A tryptophan beside a bacterial repressor's charged patches

The most distinctive residue of this site is a tryptophan, a broad, flat, mostly nonpolar side chain that a binder can cover with nonpolar groups of its own. Around it lie other greasy residues, along with lysine, aspartate and glutamate, whose charges a binder must respect. The target is the C-terminal domain-containing protein of a bacterial tetracycline repressor, TetR, from a family of proteins that regulate transcription. The binder is a minibinder of 67 residues. Structures and outcomes alike are computed: each verdict is a model's estimate of the interface, and no experiment has confirmed any of them.

Target sequence: MSLYRHVPGKDDLVLLMVDAAFSEARLPEPPPPGWRARVEVAARLQWALYRRHPWLAPALSMTRPQLIPSGMAHTEWLLRALDGLGLDLGTMLRVAITMAGYVRGVATSLESEAQAEQDTGVTSDEWMASRQAKLEAIVASGDFPTIARLGTEPDHDTSLDTLFELGLGLMLDGIAALVARARR
Starting binder sequence: SFTRAKAIELAEELLDYFNNNGAFAVDASEPAIKYLKRRGDSKELISFYELTLSILKDVEAEQRARQ

Predicted structure:
């Protein structure tokens, strides 16, 4: 029996939307030299993609990203970047999944912030004032002295871009350590 | 078959999906249409998705106007 005229459902269209979005993140040809640059470029392309499409990170299933052709291209890129460095294939796969999960994890907050202003009907100033009073009460308890010191910290940039950059560096340094150990 | 009634049903399911995930379906629609055209899917399927997303866009616009 042929399924000649299958009418697509919601899940089919959502997968198409995800695939379409990922296809926008074109991996460079030729690839940059070295594993670190290759992993970094993939992570930065994914980050830019999530910024352009705030709906994308929440829409992904962590258990099925490999079934989307454009997502499989990014997984293949990461595996090739790590190949030939002394890591077994299982380790390469776990690193690739971990990197993709990190980028998506930071990106998930992009959508919730955009939606919160729409849903609440309150300005961000009104919302922050309510939160600030609660935070001040918690800090005044004396139970959280390190958190209390944040009130005088001059370098307090915790934007998602800053967090992305910090975590990317940590992940790349960790991969470098893993590669160094495997070469011994 | 690719009917208007099916397009309405699909648009309603997509609206529920994006509302539950804190997203706007209109933001997803343009990349999907461009991708379908590049992939070379049938004109009938592309027209069905264009209709579905057009319905969804109208419903989202009405929701925003009521708020």
């Amino acid at each position: 029996m042929s399924l000649y005229r299958h009418v697509p459902g919601k899940d089919d269209l959502v997968l198409l939307m995800v695939d379409a979005a990922f296809s926008e993140a074109r991996l460079p040809e030729p690839p940059p030299p070295g594993w670190r640059a290759r992993v970094e470029v993939a992570a930065r392309l994914q980050w830019a993609l999530y910024r352009r499409h705030p709906w994308l990170a929440p829409a992904l299933s962590m258990t099925r990203p490999q079934l989307i052709p454009s997502g499989m291209a990014h997984t293949e890129w990461l595996l090739r970047a790590l190949d030939g460095l002394g890591l077994d294939l299982g380790t390469m796969l776990r690193v690739a999944i971990t990197m993709a999960g990190y980028v998506r994890g930071v990106a998930t907050s992009l959508e919730s912030e955009a939606q919160a202003e729409q849903d609440t009907g309150v300005t961000s100033d009104e919302w922050m004032a309510s939160r600030q009073a609660k935070l001040e009460a918690i800090v005044a308890s004396g139970d959280f002295p390190t958190i209390a010191r944040l009130g005088t910290e001059p370098d307090h940039d915790t934007s998602l871009d800053t967090l992305f950059e910090l975590g990317l560096g940590l992940m790349l340094d960790g991969i470098a350590a893993l590669v160094a150990r495997a070469r011994r | 078959s690719f009917t208007r009634a099916k397009a309405i049903e699909l648009a309603e399911e997509l609206l529920d999906y994006f509302n539950n995930n804190g997203a706007f379906a209109v933001d997803a629609s343009e990349p999907a249409i461009k991708y379908l055209k590049r992939r070379g899917d049938s004109k009938e399927l592309i027209s069905f998705y264009e209709l579905t997303l057009s319905i969804l866009k109208d419903v989202e616009a009405e929701q925003r106007a009521r708020q």

The tryptophan is the target's Trp55. The binder meets the site with a short leading loop and three helices. The starting design is the first running best, and each mutant is compared with the running best of its moment.

Problem: Two mutations come together, Ser1 to Met in the loop and Ala28 to Trp in helix 2. Ser1 has only marginal contact with the target's Val7, while Ala28 rests against Met17 and Trp55. Does a much larger side chain at 28 suit this spot?

Solution: The mutant is predicted to bind worse, and the running best stays. Neither new side chain is placed firmly enough for its contacts to be read. Trp may be too bulky for a place that holds Ala, but the pair doesn't show which mutation matters.

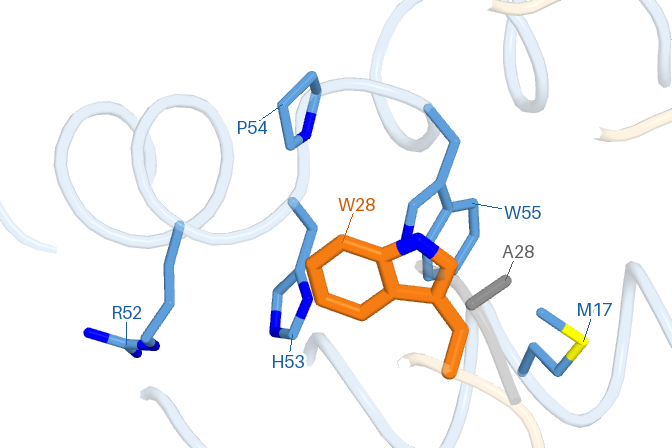
Close-up of Ala28 to Trp, with the old side chain in gray, the new one in orange and the target's Met17, Arg52, His53, Pro54 and Trp55 in blue. In every panel, a dashed line is a polar contact in that particular model; the text counts only contacts that most of the models share.

Problem: Phe18 to Asn, in helix 1, is paired with Phe24 to His, in helix 2. Phe18 packs against the target's Met17 and Trp55; Phe24 only grazes Glu111 and Gln115. What follows when both rings are replaced by more polar groups?

Solution: Computed binding goes down, so neither mutation is kept. The model gives no reliable position for either new residue. A likely reason is that polar Asn is a poor partner for Met17 and Trp55, though His24 may share the blame.

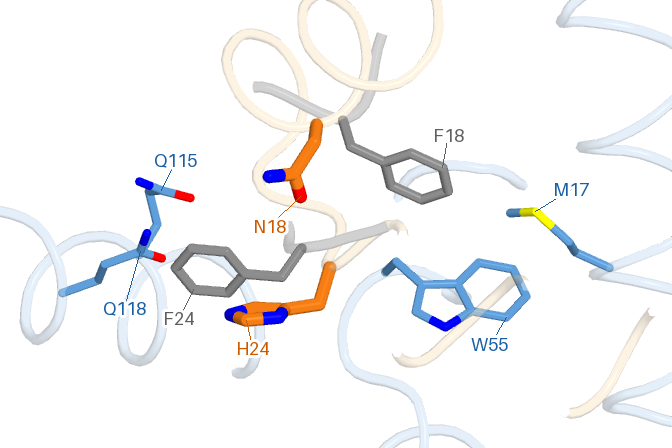
Close-up of Phe18 to Asn and Phe24 to His, with the target's Met17, Trp55, Gln115 and Gln118.

Problem: Glu13 to Leu in helix 1 joins Glu44 to Val in helix 3. Glu13 lies against the target's Lys10, and Glu44 forms a salt bridge with Arg5. How does the interface fare with two nonpolar residues instead?

Solution: The mutant scores far below the running best, which is unchanged. The new contacts are too uncertain to describe. Both mutations remove a negative charge near a positive target residue, which probably hurts, but their separate shares are unknown.

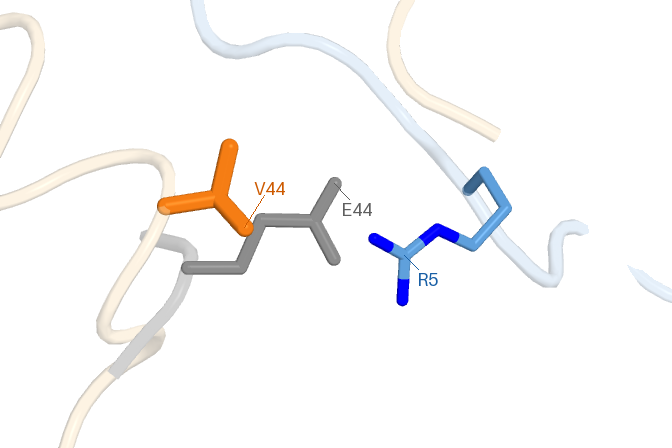
Close-up of Glu44 to Val, the variant laid onto the earlier design's pose, with the target's Arg5.

Problem: Two helix 2 mutations are made at once, Phe24 to Tyr and Leu36 to Phe. Phe24 has slight contact with the target's Glu111 and Gln115, and Leu36 packs on Leu16. What do a hydroxyl at one position and a ring at the other do?

Solution: The pair is predicted to be advantageous, and both mutations enter the running best. Phe36 still packs on Leu16, while Tyr24 holds no lasting contact. The contacts don't explain the gain or divide it between the two.

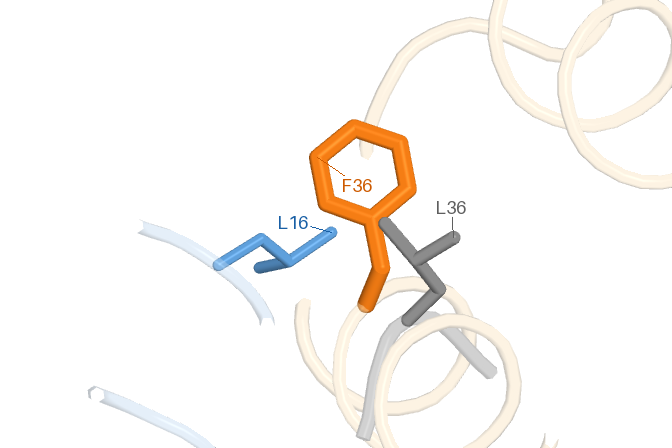
Close-up of Leu36 to Phe, with the target's Leu16.

Problem: Ala28 to Gly is made alone. Ala28, in helix 2, touches the target's Met17 and Trp55 with a single methyl group. How much does that methyl matter?

Solution: Predicted affinity is far lower, and Ala28 stays. Gly28 has no dependable placement in the model. Gly lacks the methyl that meets Met17 and Trp55 and also tends to loosen a helix; either could contribute.

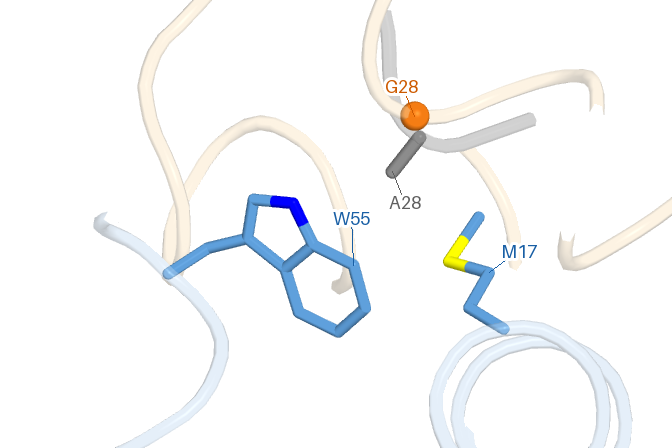
Close-up of Ala28 to Gly, the variant laid onto the earlier design's pose, with the target's Met17 and Trp55.

Problem: Phe2 to Met swaps one nonpolar side chain for another in the leading loop. Phe2 packs on the target's Val7 and Pro8. Can a flexible chain stand in for the ring?

Solution: This mutation is predicted to be severely damaging, and the running best keeps Phe2. Met2 holds no stable contact with the target. Met is nonpolar too, so the missing aromatic ring is the likelier cause.

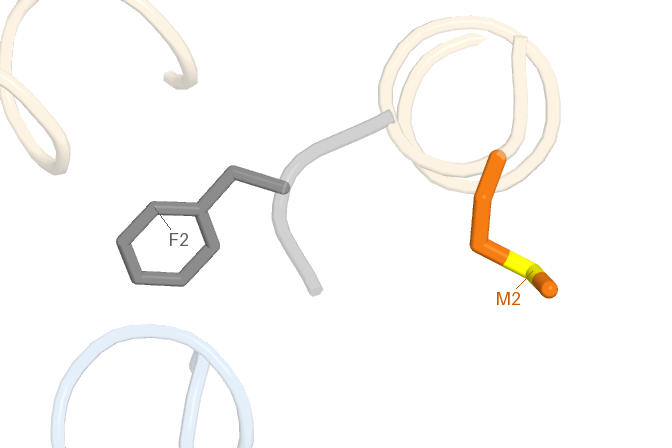
Close-up of Phe2 to Met, the old binder laid onto the new pose, with no target residue close enough to be drawn.

Problem: Leu10 to Met in helix 1 is combined with Tyr49 to Arg in helix 3. Leu10 packs on the target's Gly9 and Lys10, and Tyr49 on Pro8, Leu13 and Leu16. What happens when both change?

Solution: Computed binding drops steeply, and both mutations are dropped. The model leaves both new side chains unsettled. Charged Arg seems ill suited to the nonpolar trio that Tyr49 covers, but Met10 can't be cleared from this mutant alone.

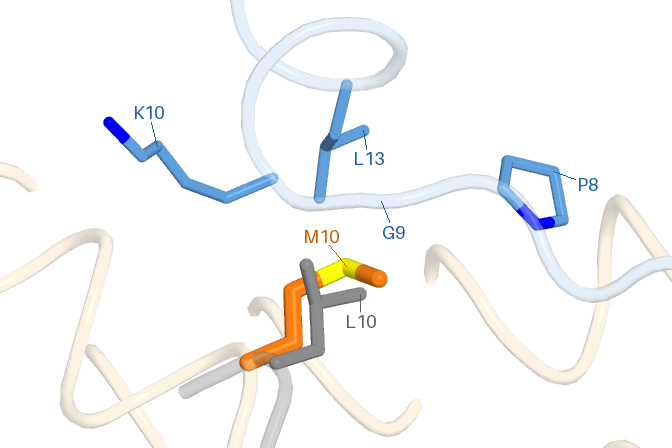
Close-up of Leu10 to Met, with the target's Pro8, Gly9, Lys10 and Leu13.

Problem: Ala28 to Ile adds a branched nonpolar side chain where Ala28 touches the target's Met17 and Trp55. Is there use for the extra bulk?

Solution: The mutant is predicted to bind worse, so Ala28 remains. Ile28 keeps Trp55 and reaches Ala21, but loses Met17. Elsewhere, Tyr17 gains contact with Trp55, while Ala32 loses Met17 and Arg39 loses its salt bridge with Asp19. The larger side chain probably disturbs the close fit around it.

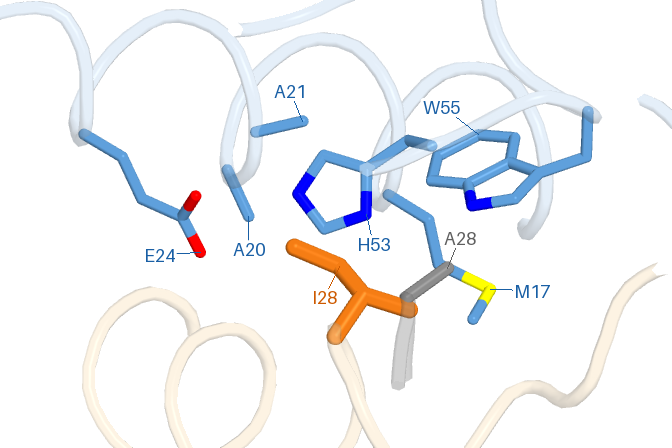
Close-up of Ala28 to Ile, the old binder laid onto the new pose, with the target's Met17, Ala20, Ala21, Glu24, His53 and Trp55.

Problem: Ser29 to Met replaces a small polar residue in helix 2 with a long nonpolar one. Ser29 makes only faint contact with the target's Met17. What can the longer chain do there?

Solution: The mutant scores above the running best and replaces it. Met29 now packs on Met17. The pose shifts as well: Leu14 also reaches Met17, Tyr24 meets Pro54, and Leu10 trades Gly9 and Lys10 for Leu13. Added nonpolar contact is a plausible reason.

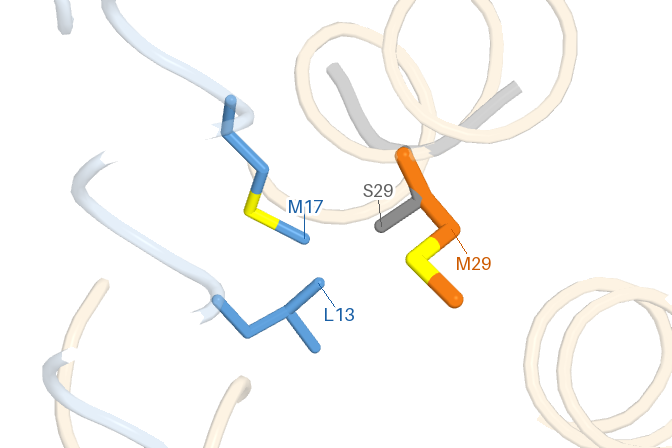
Close-up of Ser29 to Met, with the target's Leu13 and Met17.

Problem: Tyr17 to Gln in helix 1 is tried with Ala28 to Val in helix 2. Tyr17 packs on the target's Lys10 and Val14; Ala28 sits on Met17 and Trp55. Can the interface absorb both?

Solution: No: predicted affinity falls a long way, and the running best stands. Neither replacement has a trustworthy position. Gln lacks the aromatic ring of Tyr, a probable handicap, but Val28 changes too, so the loss can't be assigned.

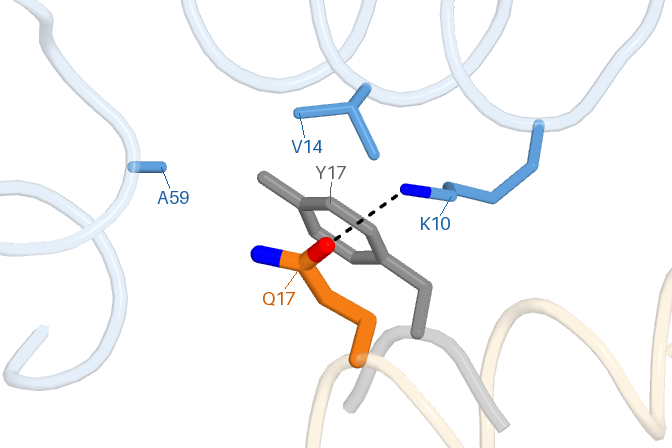
Close-up of Tyr17 to Gln, with the target's Lys10, Val14 and Ala59.

Problem: Tyr17 to Leu, made alone, keeps a nonpolar side chain but removes the ring and its hydroxyl. Tyr17 packs on the target's Lys10 and Val14. Is nonpolar character enough here?

Solution: The mutation is predicted to be highly damaging, and Tyr17 is retained. Leu17 keeps Val14 and adds Met62, but gives up Lys10. Nearby, Phe18 loses Met17 and Asp27 loses its packing on His53, though Asn21 gains a hydrogen bond to Gln115. The lost ring is a likely cause.

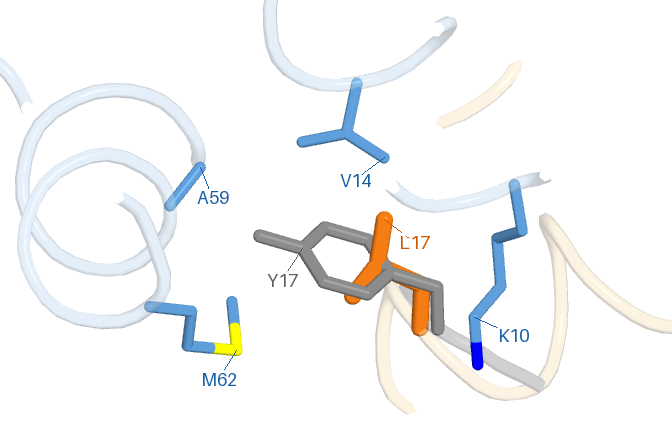
Close-up of Tyr17 to Leu, with the target's Lys10, Val14, Ala59 and Met62.

Problem: Pro31 to Leu changes a helix 2 residue that has little contact with the target's Ala20 and Glu24. What does a longer, more flexible side chain find there?

Solution: Computed binding goes up, and Leu31 joins the running best. It packs on Ala21, Glu24, His53 and Trp55. Phe2 also gains Tyr4, while Phe48 loses Val7. The broader nonpolar contact, Trp55 included, probably helps.

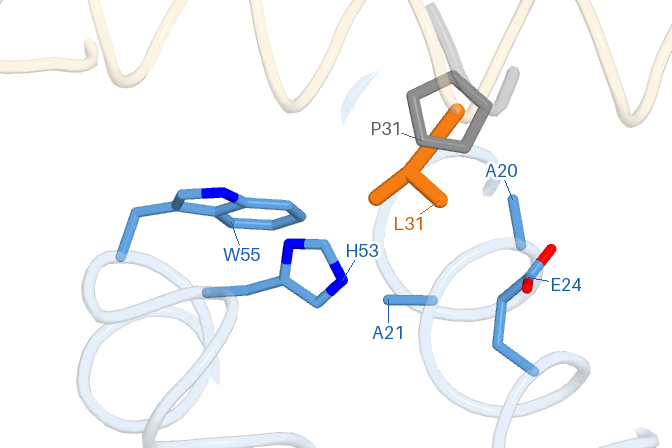
Close-up of Pro31 to Leu, with the target's Ala20, Ala21, Glu24, His53 and Trp55.

Problem: Tyr49 to Asp puts a small, negatively charged residue in helix 3. In the running best, Tyr49 has light contact with the target's Val7, Pro8 and Leu13. Does so light a contact count?

Solution: The mutant is predicted to bind worse, and Tyr49 stays. Asp49 keeps no steady hold on the target, and contacts from Phe2 to Tyr4 and Asp27 to His53 also disappear. A charge is likely a poor match for these nonpolar neighbors.

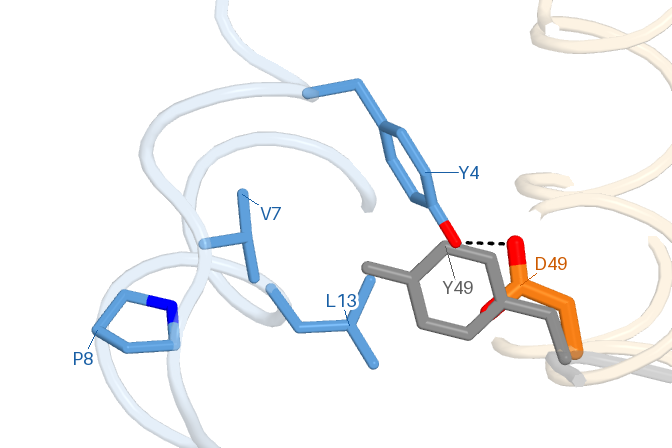
Close-up of Tyr49 to Asp, with the target's Tyr4, Val7, Pro8 and Leu13.

Problem: Tyr24 to Glu and Asp27 to Asn are made together in helix 2. Tyr24 packs on the target's Pro54, Trp55 and Glu111; Asp27 packs on His53 and hydrogen-bonds to His53 and Trp55. How does this exchange of charge and ring turn out?

Solution: The pair scores below the running best and is not carried forward. Glu24 keeps only Trp55 and lies near the target's Glu111, while Asn27 preserves both hydrogen bonds. Repulsion between the two negative charges is a reasonable suspect, though Asn27 isn't excluded.

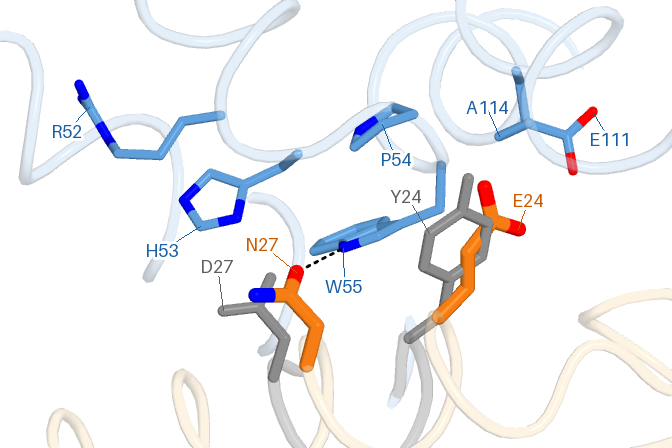
Close-up of Tyr24 to Glu and Asp27 to Asn, with the target's Arg52, His53, Pro54, Trp55, Glu111 and Ala114.

Problem: Leu31 to His and Tyr35 to Lys both fall in helix 2. Leu31 packs on the target's Ala21, Glu24, His53 and Trp55, and Tyr35 on Leu16 and Ala20. Can polar contacts replace nonpolar ones?

Solution: The mutant is predicted to bind far worse, so both old residues stay. His31 hydrogen-bonds to Glu24 but loses Ala21 and Trp55; Lys35 forms a salt bridge with Asp19 but loses Leu16. The new polar contacts apparently don't repay the lost nonpolar ones, and the two shares remain unseparated.

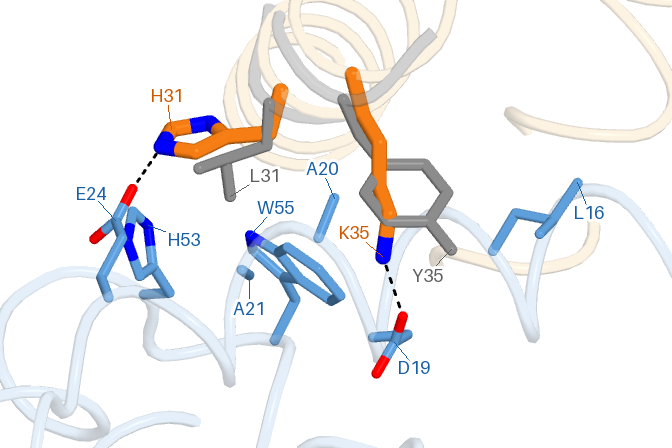
Close-up of Leu31 to His and Tyr35 to Lys, with the target's Leu16, Asp19, Ala20, Ala21, Glu24, His53 and Trp55.

Problem: Phe36 to Ala trims helix 2 while Phe48 to Trp enlarges a ring in helix 3. Phe36 packs on the target's Leu13 and Leu16; Phe48 has no lasting contact. What is the net effect?

Solution: Predicted affinity is higher, and both mutations are adopted. Ala36 touches nothing steadily, but Trp48 packs on Val7 and Pro8. Leu10 regains Gly9 and Lys10, and Met29 adds Leu13. Trp48's larger aromatic surface may help, though the pair leaves the credit undivided.

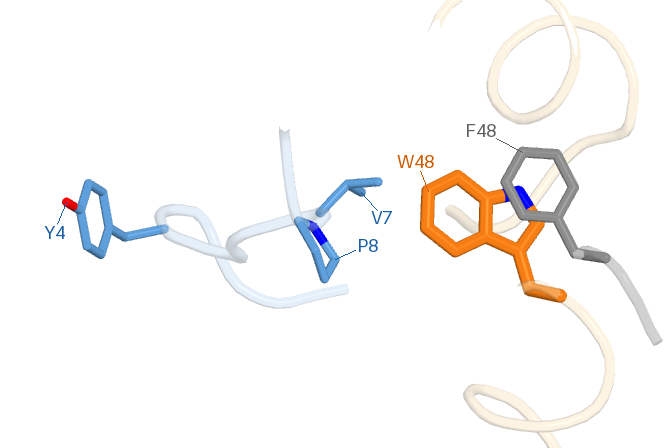
Close-up of Phe48 to Trp, with the target's Tyr4, Val7 and Pro8.

This last mutant is the overall best, and it is predicted to bind far better than the starting design. It differs from the start by Phe24 to Tyr, Ser29 to Met, Pro31 to Leu, Leu36 to Ala and Phe48 to Trp.

Final binder sequence: SFTRAKAIELAEELLDYFNNNGAYAVDAMELAIKYAKRRGDSKELISWYELTLSILKDVEAEQRARQ

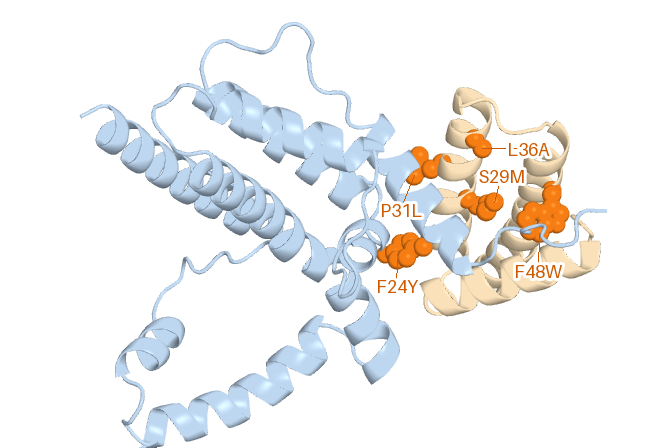
The whole final complex, with the target in pale blue, the binder in pale orange and the side chains that differ from the start as orange spheres.

What does this target want from a binder? Around its Trp55 and Met17, the predictions favor nonpolar side chains of carefully chosen size. Position 28 wants Ala: Gly and Ile each do worse alone, and Trp and Val do worse in pairs. Met at 29 and Leu at 31 each help on their own. Phe18 covers the same two target residues, but its only test is a paired one.

Aromatic rings matter at two more places. Tyr17, over Lys10 and Val14, isn't replaced by Leu, and Phe2, near Val7, isn't replaced by Met. Tyr49 is better kept than changed to Asp, and Trp48 looks promising beside Val7 and Pro8, with its share unproven. Position 36 seems undemanding, since Leu, Phe and Ala all appear in successive running bests.

Charge needs matching. Keeping Glu13 by Lys10 looks prudent, as does avoiding a negative residue at 24, near Glu111, though both hints come from paired mutations. In the final model, Lys34 and Arg38 form salt bridges with the target's Glu24, and Asp27 hydrogen-bonds to His53 and Trp55. The predictions favor polar contacts like these around the nonpolar core, and advise against giving up that core to gain them.